Q: The target is a DUF1579 domain-containing protein from Chitinophaga: MENNIQRLKVFEGIWQTKGTGRQEPVITVEGTDTYKWFPGGHFMEHWVDVKMGKEHMQALEMISYDPEKKQFFLQYWNNTGSMSAMHGTVEGNSWTFFSETERGTFTFSADGRQITGTWEQSEDGGKTWKPWMDMVLTKTA

The starting nanobody, numbered sequentially like the target: QVQLVESGGGLVQAGGSLRLSCAASGFIFKSLALYWYRQAPGKEREWVAAIYFLSGATEYADSVKGRFTISRDNAKNTVYLQMNSLKPEDTAVYYCYVGGRVHYWGQGTQVTVSA

A model of the two together, with the target as the first chain:
């Protein structure tokens, strides 16, 4: 029986990432996002290696599926010592990732080689959302 | 949940100085950066200064360059905004903000600069 973790296959590979903040100070993002299956195929590894403004940010995100919530679960660690988690849903070729303070909507192109999206922040526990960064990922391998 | 608490606001004459503090629970320096924003009555919130935690770099809006200095005290888990040569147009509520994977805003502290 097909399971929902296999929906992540669309991410598999290496992506060139570009991002631009919407407000001052304008922060740019450039680097790579790499997705690969953890051995066994039950989890996907997501490695981030980007320059974000003046900072070299590196992170690991492990992606799993929660069948009770019918949602993806994303656990994240980075080189500043930060740890966080998000949830994810997918409809068609559009993915939504969210937490209490951040929500991202990302859409795959028809050929699956480009992802475009926008990160939004919330100051009121998810009642309202304000876009703060636009992203484009282009598959390179 | 991280809480950010600003302090040090008040009433000051033009030409005077104030130092704002932003104190946080223990995660402040694990974020990408801490930012100061301000909002005058009837205006949009505008960026003032930033300090980036991996590099220690600082940035300032043009309107405050040379007058304001952002700094950090790791032992106190606190970021400061030293404001010198204050002008009436600096009157605003000042907010600290930490950004990155998470987004937290403080409640704000009022700065009023009289002519």

A: All structures and binding changes here are computed from modelled interfaces, not measured.

Q: Binder Lys30 hydrogen-bonds through its backbone to target Thr80, Val102 grazes target Thr101, and His103 bonds to target Thr101 and Glu102. Is this binder improved by Lys30Ser/Val102Asn/His103Arg?

A: It appears not; predicted binding worsens. Ser30 keeps its bond and Asn102 makes little contact. Arg103 forms a salt bridge with target Glu102 but loses the backbone bond to Thr101, which may matter more. The starting design remains the reference, our best so far.

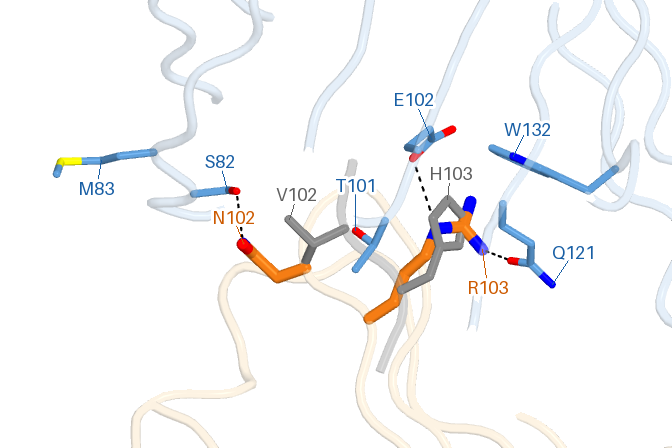
His103Arg and Val102Asn near target Thr101 and Glu102, with old side chains gray, new ones orange and target residues blue. In every panel, a dashed line is a polar contact in that particular model; a bond that most other predictions lack is treated as absent in the text.

Q: In CDR2, Tyr52 and Leu54 rest against target Glu55, while CDR3's His103 meets target Trp132. Would Tyr52Asp/Leu54Gly/His103Phe bind any differently?

A: Yes, far more weakly by prediction, with no reliable binding pose. Aspartate may repel target Glu55, glycine removes a packing side chain, and phenylalanine lacks histidine's hydrogen-bonding nitrogens.

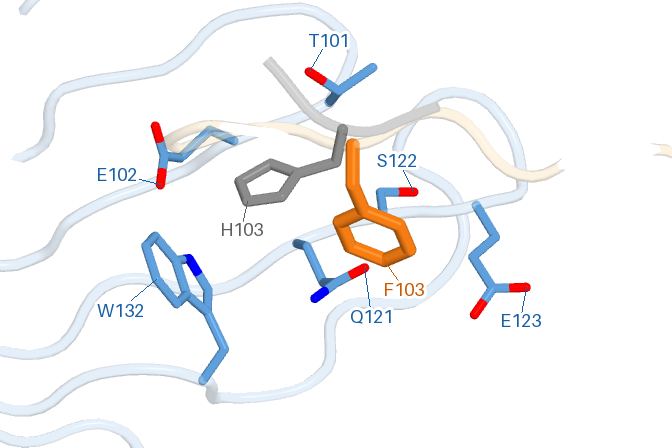
His103Phe overlaid on the reference pose, near target Glu102 and Trp132.

Q: Lys30 lies against target Gly81, Tyr52 against Glu55, and Leu54 against Glu55, Asn79 and Thr80. Is Lys30Leu/Tyr52Asn/Leu54Gly a neutral change?

A: No, it's predicted to be very detrimental, and the model cannot place the binder confidently. Shrinking both CDR2 side chains could undermine the grip around target Glu55 even without added negative charge.

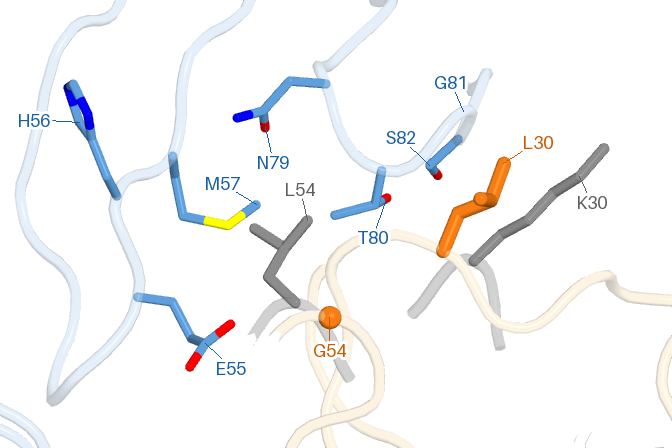
Leu54Gly and Lys30Leu overlaid on the reference pose, near target Glu55 and Thr80.

Q: Beside Tyr52, Phe53 brushes target Glu55, and Tyr97 brushes target Gln121. Would ordering Tyr52Glu/Phe53Pro/Tyr97Leu give me a better binder?

A: No, expect a much worse one. No convincing complex emerges, so causes are speculative: glutamate could repel target Glu55, and proline could distort CDR2.

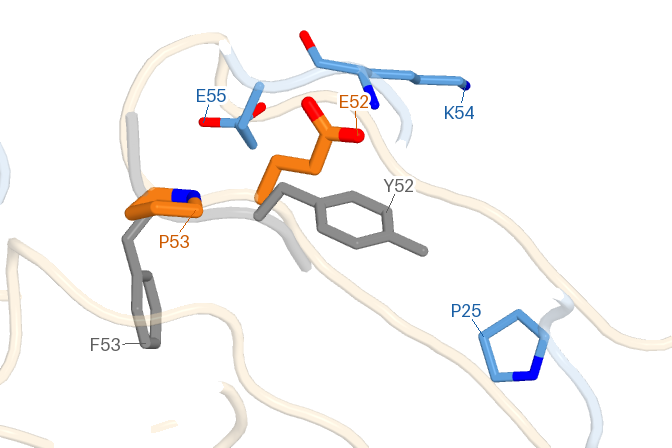
Tyr52Glu and Phe53Pro overlaid on the reference pose, near target Lys54 and Glu55.

Q: Tyr35 sits against target Pro25, while Ala57 and Tyr97 only skim target Lys54 and Gln121, respectively. Does Tyr35His/Ala57Gly/Tyr97Ala impair binding?

A: Yes, predicted binding is severely impaired, leaving the pose uncertain. Replacing both tyrosines with smaller residues may remove support from the binding face.

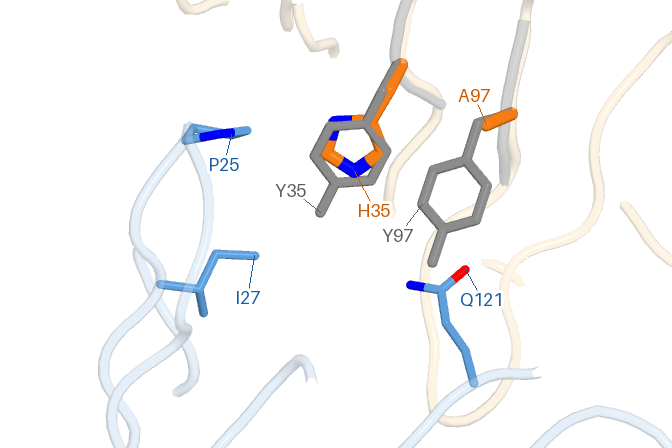
Tyr35His and Tyr97Ala overlaid on the reference pose, near target Pro25 and Gln121.

Q: Phe29 lightly contacts target Thr80, Phe53 target Glu55, and Gly100 target Glu102 and Trp132. Quick check on Phe29Ser/Phe53Tyr/Gly100Asp: gain, loss, or wash?

A: A predicted gain, and this becomes the reference. Tyr53 meets target Thr80 and bonds through its backbone to Glu55, while His103 gains a hydrogen bond to target Trp132. Ser29 has no lasting contact and Asp100 only glancing ones. Neighbouring loops may settle better, but no single swap can take the credit.

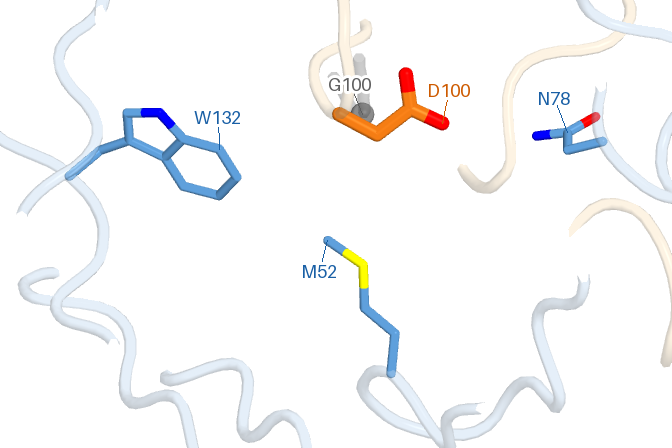
Gly100Asp near target Met52, Asn78 and Trp132.

Q: Leu32 in CDR1 nestles against target Met52, Glu55 and Met57. Is the binder improved by Leu32Phe?

A: It appears so; predicted binding strengthens, and this is the new reference. Phe32 keeps those partners and also reaches target Ile27. The larger ring probably fills this mostly hydrophobic patch better, even though light contacts with target Lys54 disappear.

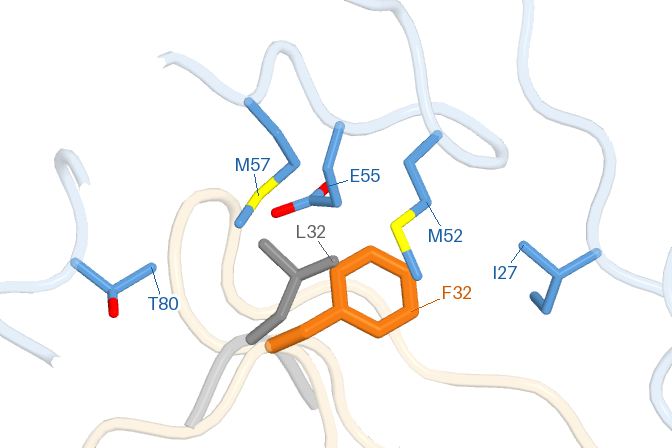
Leu32Phe among target Ile27, Met52, Glu55 and Met57.

Q: Phe32 covers that patch, Arg101 forms a salt bridge with target Glu61, and Val102 skims target Ser84 and Thr101. Would Phe32Leu/Arg101Asn/Val102Thr bind any differently?

A: Yes, the model says far more weakly. Leu32 misses target Ile27 and Met57. Asn101 bonds to target Ser84 but gives up Glu61, Tyr76 and Met86, and Thr102 takes over His103's backbone bond to target Thr101. Lost packing and charge pairing probably both contribute.

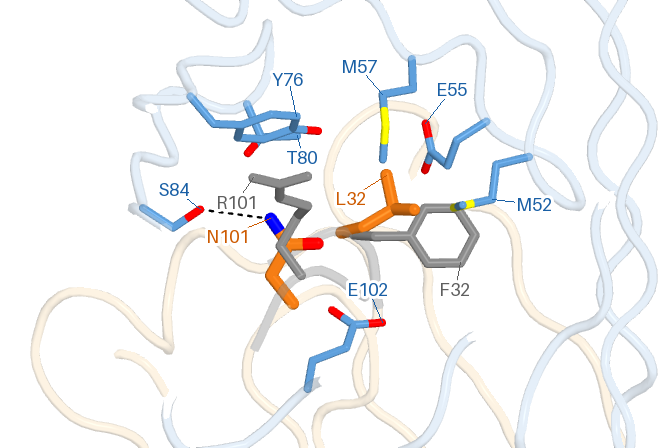
Arg101Asn and Phe32Leu, with target Met52, Met57, Tyr76 and Ser84.

Q: Tyr35 still leans on target Pro25. Is Tyr35Thr neutral?

A: No, it's predicted to be detrimental. Thr35 makes no consistent target contact. Aromatic rings stack well against proline, and threonine is probably too short to reach it.

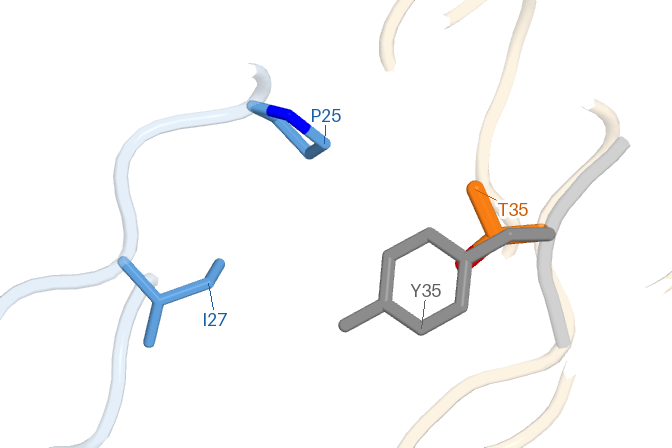
Tyr35Thr near target Pro25 and Ile27.

Q: Tyr97 now touches and hydrogen-bonds to target Gln121. Would ordering Tyr97Arg give me a better binder?

A: No, a worse one by prediction. Arg97 bonds to target Gln23 and Gln121, and Asp100 gains bonds too, but His103 loses its backbone bond to target Thr101 and its packing there and at Glu102. The extra hydrogen bonds may come at the price of unseating CDR3.

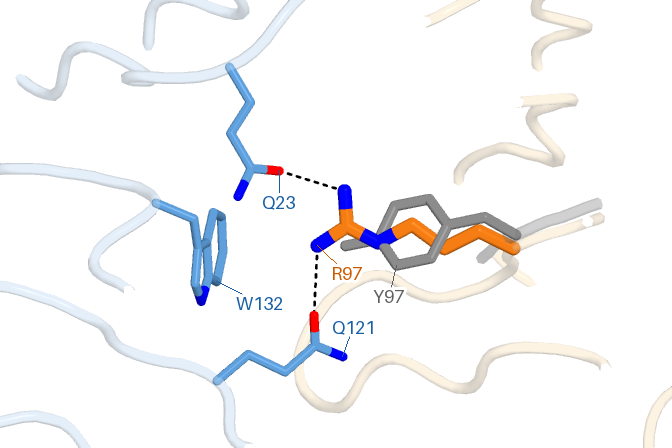
Tyr97Arg near target Gln23, Gln121 and Trp132.

Q: Val102 has only passing contact with target Ser84 and Thr101. Does Val102Tyr impair binding?

A: No, predicted binding is left intact, and the reference stays. Tyr102 lies against target Ser84 and Tyr104 meets target Thr101, while Phe32 loses target Ile27 and Tyr97 loses its hydrogen bond. These changes may cancel out.

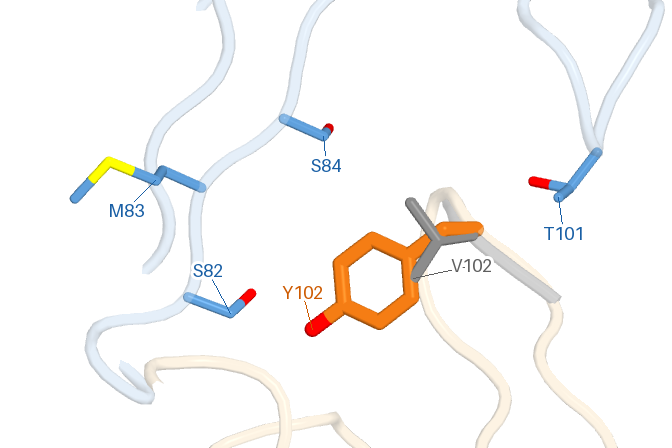
Val102Tyr near target Ser84 and Thr101.

Q: His103 hydrogen-bonds to target Thr101, Glu102 and Trp132 and touches Gln121. His103Thr: gain, loss, or wash?

A: A predicted wash, so the reference is unchanged. Thr103 loses target Trp132 but keeps the bonds to Thr101 and Glu102, and bonds to Gln121 in place of binder Trp105. That suggests polar anchoring matters more here than a ring.

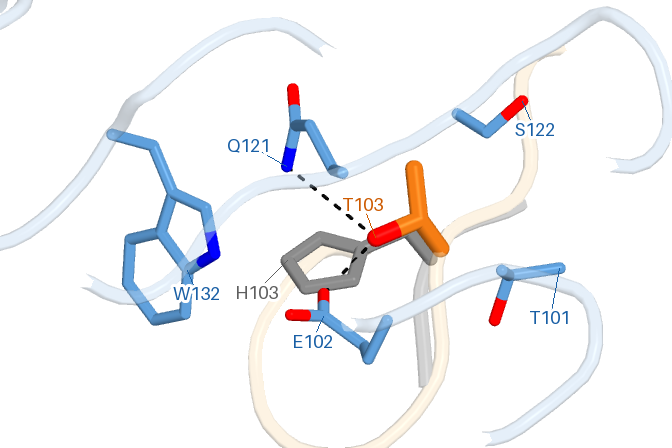
His103Thr near target Thr101, Glu102, Gln121 and Trp132.

Q: Phe32 fills the target's methionine patch, Leu54 lies along target Glu55, and Asp100 grazes target Met52, Glu102 and Trp132. Is the binder improved by Phe32Leu/Leu54Asp/Asp100Glu?

A: It appears not; predicted binding worsens sharply. Glu100 gains bonds to target Tyr76 and Asn78, but Leu32 loses target Ile27 and Asp54 puts a negative charge beside target Glu55. Repulsion likely compounds the cost of undoing Leu32Phe.

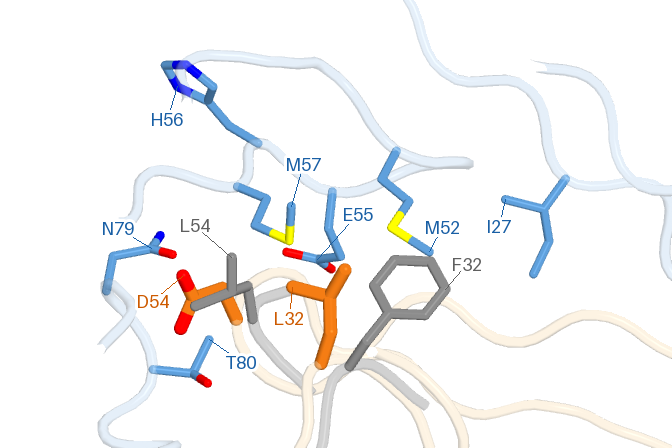
Phe32Leu and Leu54Asp near target Ile27, Glu55 and Met57.

Q: Lys30 and Tyr53 contact target Thr80, and Arg101 spans target Glu61, Tyr76 and Met86. Would Lys30Asn/Tyr53Gly/Arg101Lys bind any differently?

A: Yes, much more weakly in the model. Asn30 and Gly53 scarcely engage, and Phe32 shifts from target Ile27, Met52 and Glu55 toward Thr80. Lys101 retains only target Tyr76, hinting that positive charge alone cannot replace arginine's reach and broad tip.

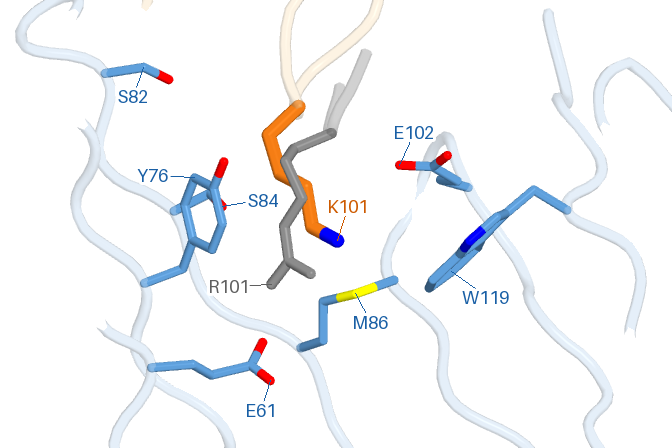
Arg101Lys near target Glu61, Tyr76 and Met86.

Q: Tyr35 meets target Pro25, Asp100 brushes target Met52 and Trp132, and Arg101 pairs with target Glu61. Is Tyr35Leu/Asp100Tyr/Arg101Tyr neutral?

A: No, it's predicted to be strongly detrimental. Leu35 still reaches target Pro25, and Tyr100 settles against target Ile27, Met52 and Trp132, but Phe32 loses Ile27. Tyr101 cannot form the salt bridge, and His103 loses its backbone bond. Added bulk seems to displace existing anchors.

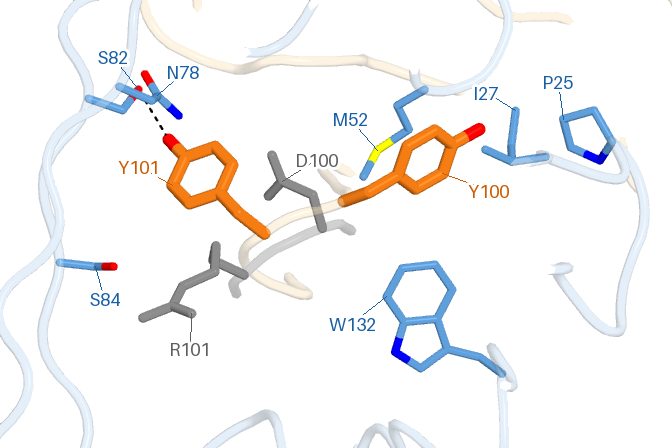
Arg101Tyr and Asp100Tyr, with target Ile27, Met52, Ser82 and Trp132.

Q: Tyr52 rests on target Ile27 and Glu55, Tyr97 bonds to target Gln121, and Tyr104 skims target Thr101. Would ordering Tyr52Arg/Tyr97Phe/Tyr104Ile give me a better binder?

A: No, expect a far worse one, with no dependable pose. Arginine could complement target Glu55, so perhaps the lost ring at 52 or hydroxyl at 97 matters more, but there are no contacts to settle it.

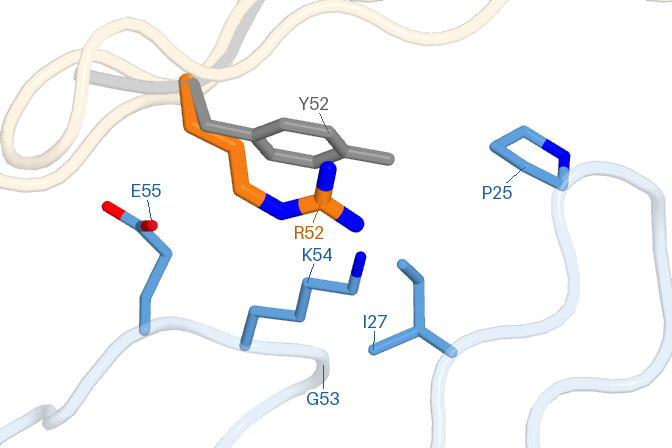
Tyr52Arg overlaid on the reference pose, near target Ile27 and Glu55.

Q: Which design comes out best?

A: The one carrying Phe29Ser/Leu32Phe/Phe53Tyr/Gly100Asp, from rounds six and seven. It has a confidently modelled interface and is predicted to bind far better than the start.

Its sequence: QVQLVESGGGLVQAGGSLRLSCAASGFISKSFALYWYRQAPGKEREWVAAIYYLSGATEYADSVKGRFTISRDNAKNTVYLQMNSLKPEDTAVYYCYVGDRVHYWGQGTQVTVSA

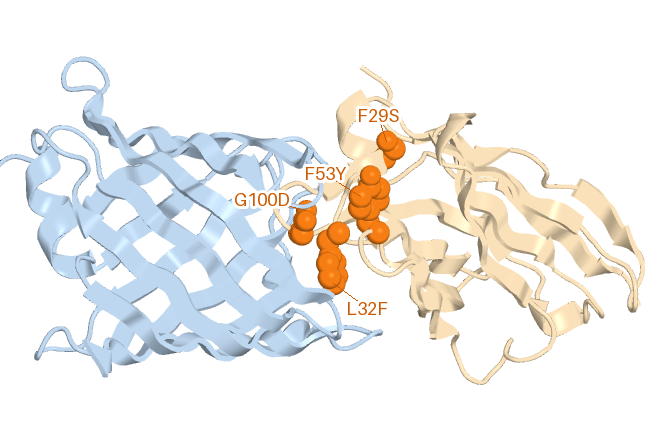
The final complex, with the target pale blue, the binder pale orange and changed side chains as orange spheres.

Q: What does this target want from a binder?

A: The predictions favor phenylalanine at binder position 32 for the target's Ile27, Met52 and Met57, and tyrosines at 35 and 97 for its Pro25 and Gln121. Position 103 suits histidine or threonine, bonded to target Thr101 and Glu102, while 102 accepts valine or tyrosine.

They also favor keeping Tyr52 and Leu54 around target Glu55 and Arg101 paired with target Glu61, though these only ever change alongside other swaps. Binder Ser55 bonds to target Glu55 too, and framework residues Tyr37, Arg45, Trp47 and Trp105 add contacts, but none of these is varied.

The predictions argue against acidic residues or glycine at 52 and 54, shrinking 32 or 35, and new contacts that cost position 103 its backbone bond to target Thr101.